# Changing a minibinder against NusB, step by step

The target is the transcription antitermination protein NusB from Pseudomonadota.

Target sequence: MSGTAERRRGNGARALARKLALQSLYRWQLNPCPWQDLVLEFDLAEEAPRTDREHFTSLVRTVAEQREELDAQLAQWLDRPPAELDPVEHAALWIGLAELRSHPEIPFRVAITEAVGLARRFGATDGHKFVNAVMDRAARALRPHEH

Starting minibinder: SLYILYLELRLVAFNIISRLPGPEAEAFKARFGPIKDPREYAEAIIEWLRKNPIRGAEELRREAEAILREVEEEERRRRR

Folding the sequences together gives this model.
Amino acid sequence: MSGTAERRRGNGARALARKLALQSLYRWQLNPCPWQDLVLEFDLAEEAPRTDREHFTSLVRTVAEQREELDAQLAQWLDRPPAELDPVEHAALWIGLAELRSHPEIPFRVAITEAVGLARRFGATDGHKFVNAVMDRAARALRPHEH
Amino acid sequence: SLYILYLELRLVAFNIISRLPGPEAEAFKARFGPIKDPREYAEAIIEWLRKNPIRGAEELRREAEAILREVEEEERRRRR
Repeated sequence: MSGTAERRRGNGARALARKLALQSLYRWQLNPCPWQDLVLEFDLAEEAPRTDREHFTSLVRTVAEQREELDAQLAQWLDRPPAELDPVEHAALWIGLAELRSHPEIPFRVAITEAVGLARRFGATDGHKFVNAVMDRAARALRPHEH
Repeated sequence: SLYILYLELRLVAFNIISRLPGPEAEAFKARFGPIKDPREYAEAIIEWLRKNPIRGAEELRREAEAILREVEEEERRRRR
């Protein structure tokens, strides 16, 4: 009982980390800054006490430091240049790809589902279908042994 | 540019959606998702915030109003 409740809160805290990372990475595309500033802004968010700070930090740092490599990988699975992506969908894909590449403790189906969920909740109409197609290709390439 | 101001309004919308229960968030997205014109979007968001007293509505409304003023200024510049 206690372990299940803690695991559910841990999953919720990580889901909040993804949501706040999406918001931060959306803003970052508009007004670029060092990733450390995104963490400082996160610390002021009302949701911060309930959020997995380490996961948030890992996501925004990874994307900010590896943006060019992440976009080069995405370009292999996209039907358009990464620069033409809707900013919400782009950030959702960055988060999903960062998890697939750098967080083997996260099952690939979870990484896909969460990225699609971000795009469904915050993105344009039908953008989540696009995100799902790209993430499916990414997971096949990056997690072949999990399939 | 007007496109950048539209994207700033989407960030205000992100903050609204974050504070709504799922069904209300879906209704908000269905209403606001089709709006691409920054002036129309800002005006609709401001009116919605007056009618829906979510947490932080006054601050979010002020942000949208500031963006609307920038939209109006940019539209005036383009008409010249």

Nothing here is measured in an assay: every structure and every effect on binding is a model's prediction.

Step 1. R10Y puts tyrosine in the binder's first helix, replacing an arginine that forms a salt bridge with target D86. The predicted consequence is that binding worsens sharply, so the starting sequence remains the working design. The model finds no reliable placement for the variant. Tyrosine is uncharged, which makes the loss of the salt bridge a likely cause.

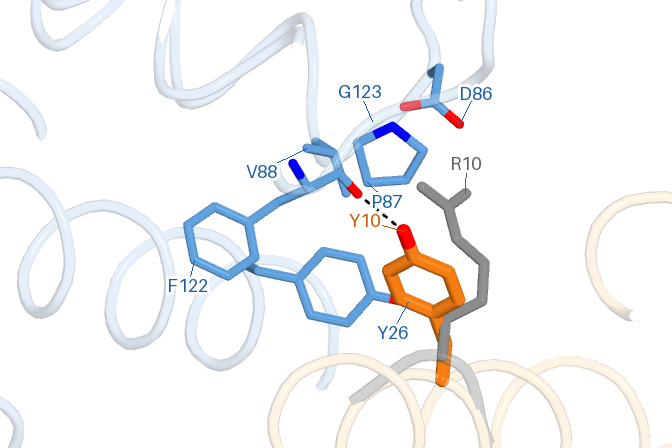
R10Y near target Y26, D86 and P87, with the old side chain in gray, the new one in orange and target residues in blue. The close-ups each come from a single predicted structure, whose polar contacts are dashed; the discussion ignores those that don't recur across predictions.

Step 2. L7F enlarges a first-helix leucine that rests against target Y26, L30 and P87 and makes a backbone hydrogen bond to Y26. The computed outcome for engagement of the target is a loss, and L7 stays. The complex is too uncertain to show new contacts, but a rigid ring may fit poorly where the smaller leucine sits.

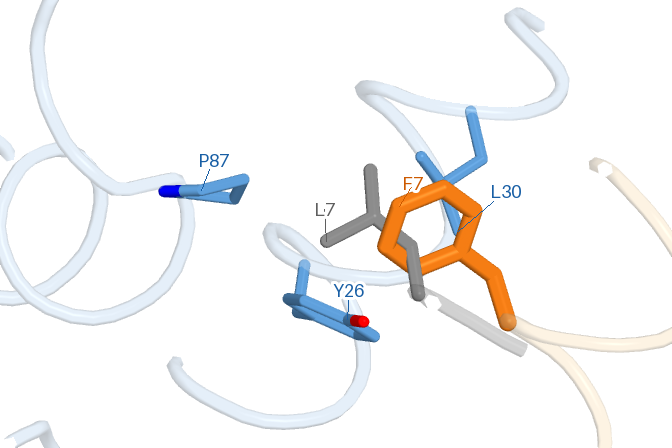
L7F beside target Y26, L30 and P87.

Step 3. S18D adds a negative charge to the first helix, at a serine that only grazes target K19, R121 and F122. Predicted binding is far better than that of the working design, and S18D is carried forward. The aspartate forms salt bridges with K19 and R121, lies against K19 and F122, and makes a backbone hydrogen bond to R121. It also sits near the negative target E47, but pairing with the positive side chains apparently outweighs that repulsion.

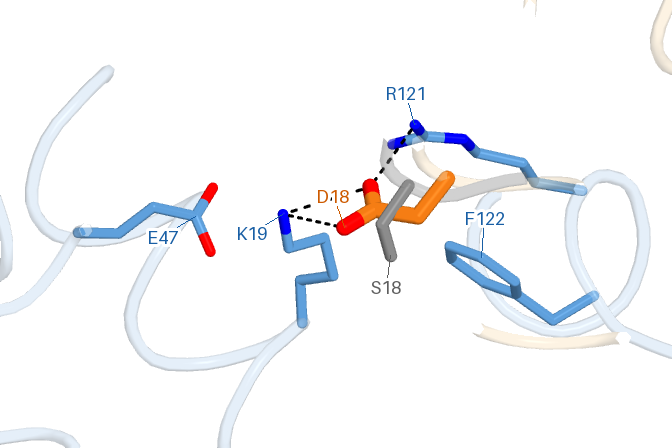
S18D among target K19, E47, R121 and F122.

Step 4. R10H swaps the arginine paired with target D86 for histidine. In the model, binding worsens greatly, and the change is dropped. No dependable pose emerges. Histidine is shorter than arginine and mostly neutral at physiological pH, so it probably offers neither the reach nor the charge to pair with D86.

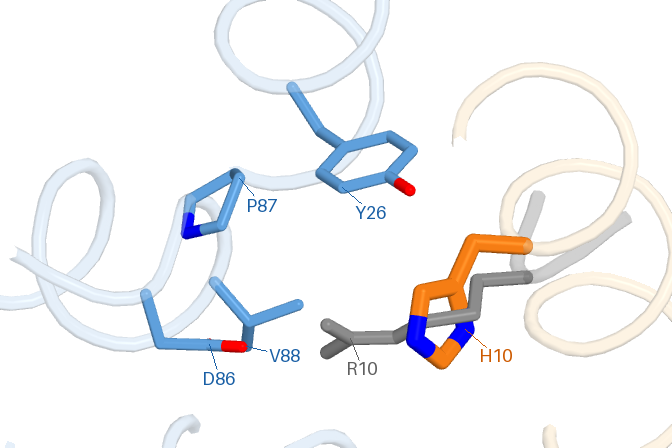
R10H with target Y26, D86, P87 and V88.

Step 5. I17Y replaces a first-helix isoleucine that leans on target F122. The predicted outcome is a large loss of binding, so the working design keeps I17. The model cannot place this variant with confidence. Two aromatic rings can pack well together, but tyrosine may simply be too long for the space beside F122.

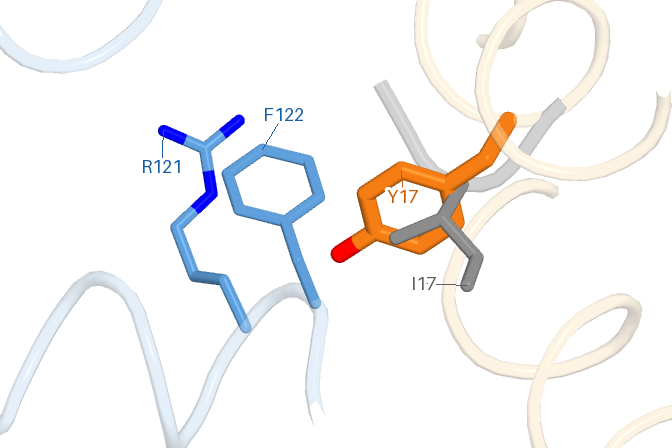
I17Y next to target R121 and F122.

Step 6. E8K/K29M changes a first-helix glutamate that brushes target L30 and a second-helix lysine that hydrogen bonds to the backbone of target R120 and R121. Modelled binding is worse than that of the working design, and neither change is kept. Binder K8 makes no lasting contact, while M29 only skims R121 and F122. Elsewhere, binder F14 moves from target L22 and Q23 to Y26 and V88, and the hydrogen bond to Q23 passes from binder N15 to D18. Methionine cannot replace lysine's hydrogen bonds, a plausible cost, though the two changes are not separated.

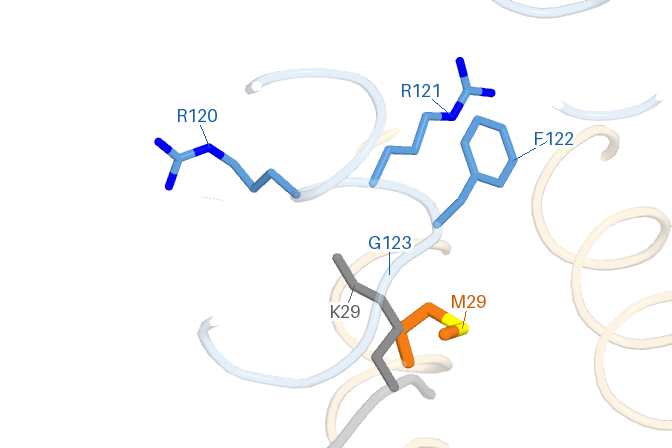
K29M alongside target R120, R121, F122 and G123.

Step 7. L7S puts a small polar residue in place of the leucine nestled among target Y26, L30 and P87. Binding is predicted to worsen steeply, and L7 is retained. There is no trustworthy pose to inspect, but serine probably leaves this hydrophobic patch poorly covered. Since phenylalanine also loses here, the site seems to select for size and shape as well as oiliness.

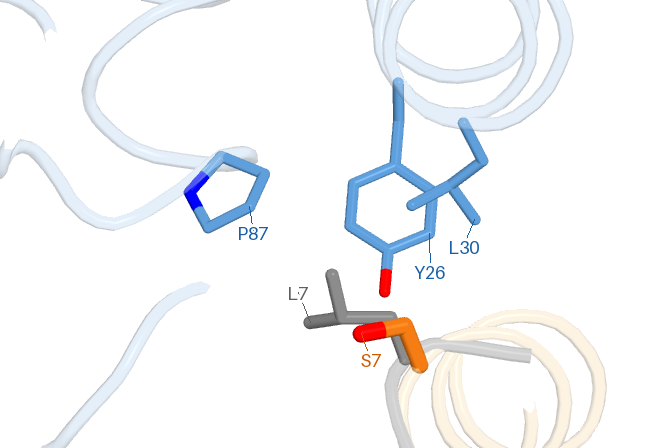
L7S with target Y26, L30 and P87.

Step 8. R10E reverses the charge of the binder's partner for target D86. The computed outcome for engagement is a heavy loss, and the arginine stays. The binder's position is unresolved, though a glutamate would be expected to repel D86. Tyrosine and histidine also fare badly without being negative, so the missing salt bridge is the simpler shared explanation.

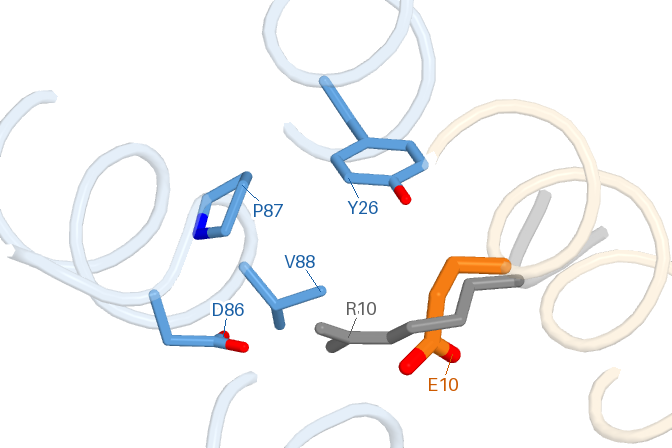
R10E near target Y26, D86, P87 and V88.

Step 9. K29W sets a bulky tryptophan where lysine hydrogen bonds to the backbone of target R120 and R121. Expected binding falls far below that of the working design, which stays as it is. W29 keeps a hydrogen bond to the R121 backbone and meets target F122, but the bond to R120 goes and the binder shifts. Binder R10 and F14 gain packing around target Y26, while F14 leaves target L22, N15 loses its bond to target Q23, and D18 stops packing against target K19. Accommodating the ring seems to disturb contacts well beyond its own site.

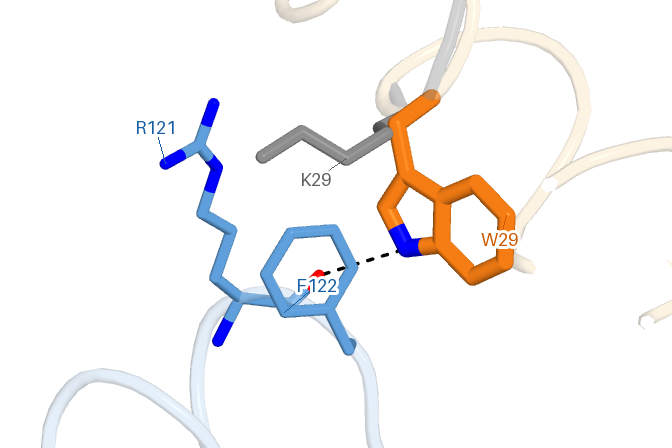
K29W beside target R121 and F122, with the old binder laid onto the new pose.

Step 10. E8D/N15G shortens the glutamate at the edge of target L30 and removes the first-helix side chain that hydrogen bonds to target Q23. The prediction is that binding worsens severely, so both changes are discarded. With no convincing pose, contacts cannot explain the result. Glycine tends to destabilize helices and offers Q23 no side chain, but E8D could contribute too.

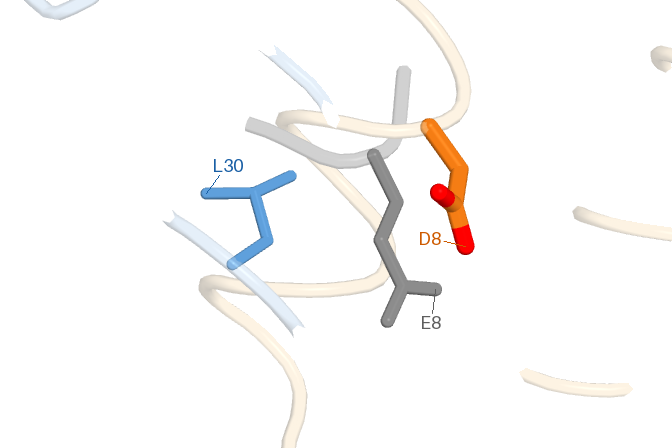
E8D next to target L30.

Step 11. L11Y replaces a first-helix leucine lying against target Y26 and R27. The predicted outcome for engagement of the target is an improvement, and L11Y joins the working design. Tyrosine keeps those neighbors and also reaches target Q23. Its broad ring and hydroxyl probably suit a surface that mixes an aromatic residue with long polar side chains.

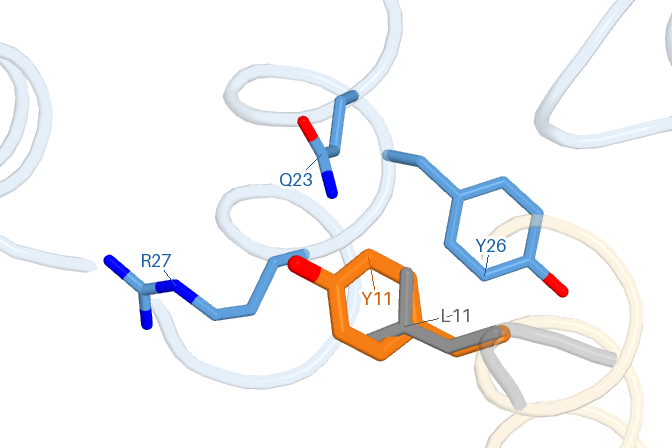
L11Y among target Q23, Y26 and R27.

Step 12. L7F/F14V enlarges the leucine that contacts target Y26, L30 and P87, and shrinks a first-helix phenylalanine seated on target L22, Q23 and F122. Computed binding is far worse than that of the working design, and the pair is set aside. The binder shifts so that F7 lies on L22, Q23 and Y26, while V14 hardly reaches target R121. Hydrogen bonds from binder N15 to Q23 and from binder D18 to R121 are lost. The new ring may be drawn toward the space the old one vacates, although L7F already loses on its own, so the share of F14V is unclear.

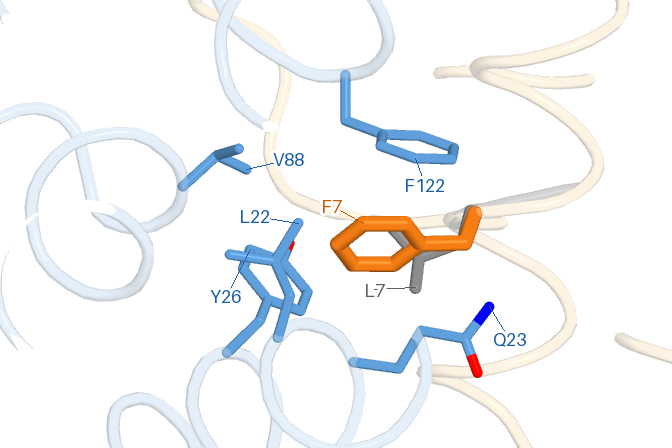
L7F with target L22, Q23, Y26, V88 and F122, the old binder overlaid on the new pose.

Step 13. R10L/K29F makes two positive residues hydrophobic: the arginine paired with target D86 and the lysine bonded to the backbone of target R120 and R121. Modelled binding worsens drastically, and neither change survives. The prediction settles on no clear arrangement. Neither new side chain can form a salt bridge or donate a hydrogen bond, so either or both may be responsible.

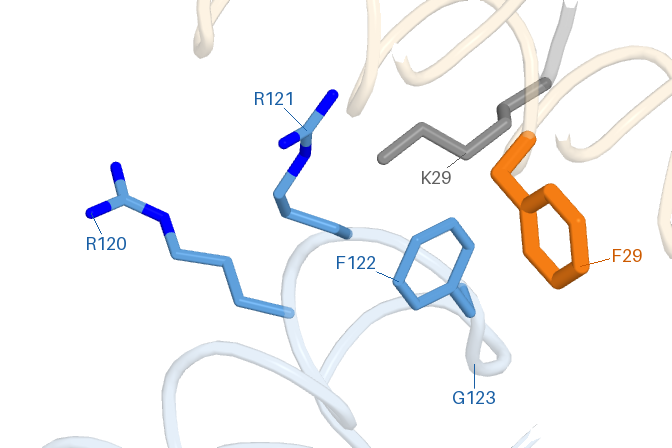
K29F near target R120, R121, F122 and G123.

Step 14. I4K/R78E alters an isoleucine early in the first helix and an arginine in the fourth, neither in regular contact with the target. The expected outcome is a gain in binding, and both changes go forward. Binder K4 hydrogen bonds to the backbone of target L30, while E78 still has no steady partner on NusB. Lysine's reach may extend the interface, but an indirect contribution from R78E cannot be excluded.

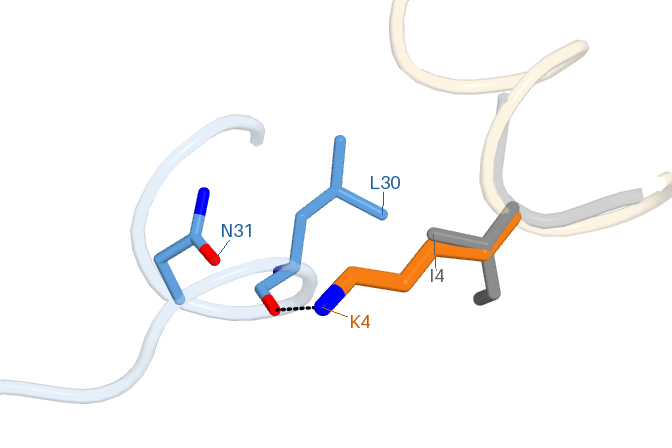
I4K beside target L30 and N31.

Step 15. E26D shortens a glutamate in the binder's second helix that has no persistent target contact. Predicted binding is about level with that of the working design, which keeps E26. The aspartate likewise makes no stable contact, and preserving the charge at such a position presumably alters little that the target encounters.

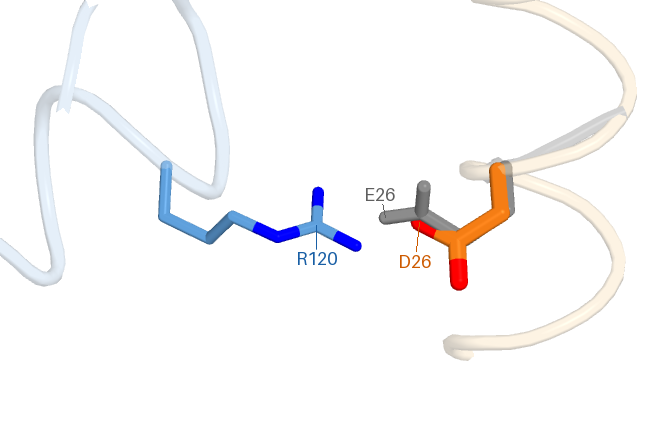
E26D with target R120.

Step 16. F14L/N15F changes two neighbors, the phenylalanine on target L22, Q23 and F122 and the asparagine hydrogen bonded to Q23. Binding improves in the prediction, and the pair enters the working design. Binder L14 sits against target Y26 and F122, and F15 covers Q23. Binder Y11 gives up its contact with Q23, while D18 gains a hydrogen bond to it. The benefit may come from repacking this patch while still giving Q23 a polar partner, though neither change can be credited alone.

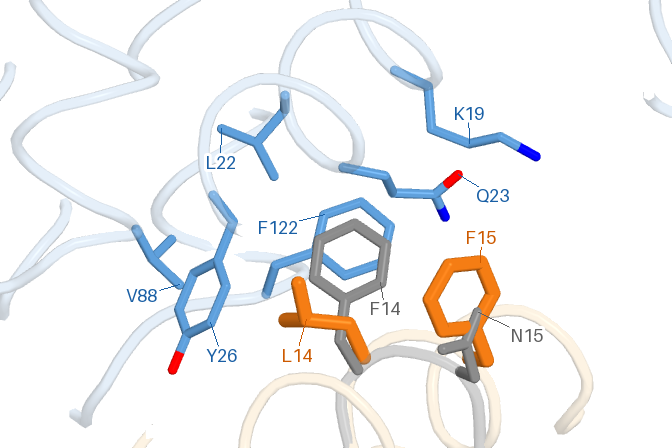
F14L/N15F among target K19, L22, Q23, Y26, V88 and F122.

Step 17. K4N/K29L replaces two binder lysines. K4 by now rests on target L30 and hydrogen bonds to its backbone and to target N31, while K29 bonds to the backbone of target R120 and R121. The computed outcome for engagement is a loss, so both lysines stay. N4 has no consistent contact, and L29 lies against target F122. Binder I17 and L20 gain backbone hydrogen bonds to R121, but D18 loses its salt bridge with that residue. The new contacts apparently fail to repay the lost polar ones, with the cost of each change unknown.

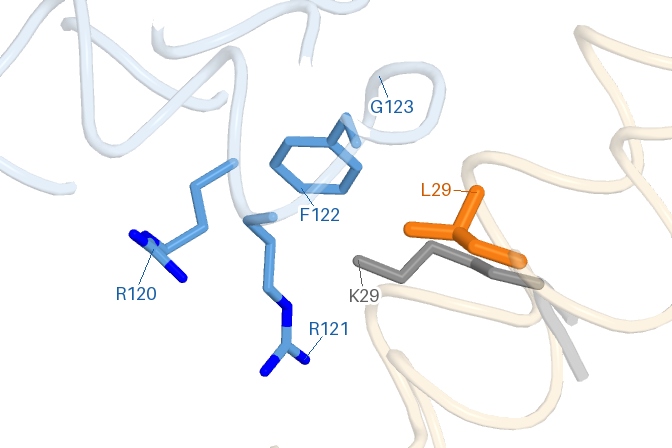
K29L alongside target R120, R121, F122 and G123.

The best design overall is the one from step 16. It carries I4K/L11Y/F14L/N15F/S18D/R78E, has a confidently modelled interface, and is predicted to bind far better than the start.

Final sequence: SLYKLYLELRYVALFIIDRLPGPEAEAFKARFGPIKDPREYAEAIIEWLRKNPIRGAEELRREAEAILREVEEEERRERR

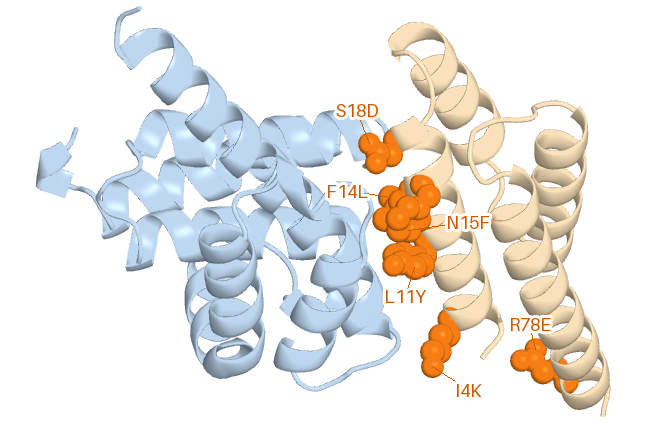
The whole final complex, with the target in pale blue, the binder in pale orange and side chains that differ from the start as orange spheres.

Against NusB, the predictions favor a first helix that combines a fitted hydrophobic face with well-placed charges. Aspartate at binder position 18, pairing with target K19 and R121, gives the largest predicted gain. Position 10 favors arginine opposite target D86, and every replacement tried there loses heavily. Lysines at 4 and 29 donate hydrogen bonds to the target backbone at L30 and at R120 and R121, respectively. Binder R55, in a loop, pairs with target E46, though its importance is untested.

On the hydrophobic face, the predictions favor leucine at 7 against target L30 and P87, tyrosine at 11 against target Y26 and R27, and isoleucine at 17 against target F122. Leucine at 14 and phenylalanine at 15 are favored as a pair, covering target Y26, F122 and Q23. The predictions argue against phenylalanine or serine at 7, tyrosine at 17 and tryptophan at 29. Other hydrophobic residues at 29, asparagine at 4, valine at 14 and glycine at 15 also look best avoided, although each appears only alongside another change.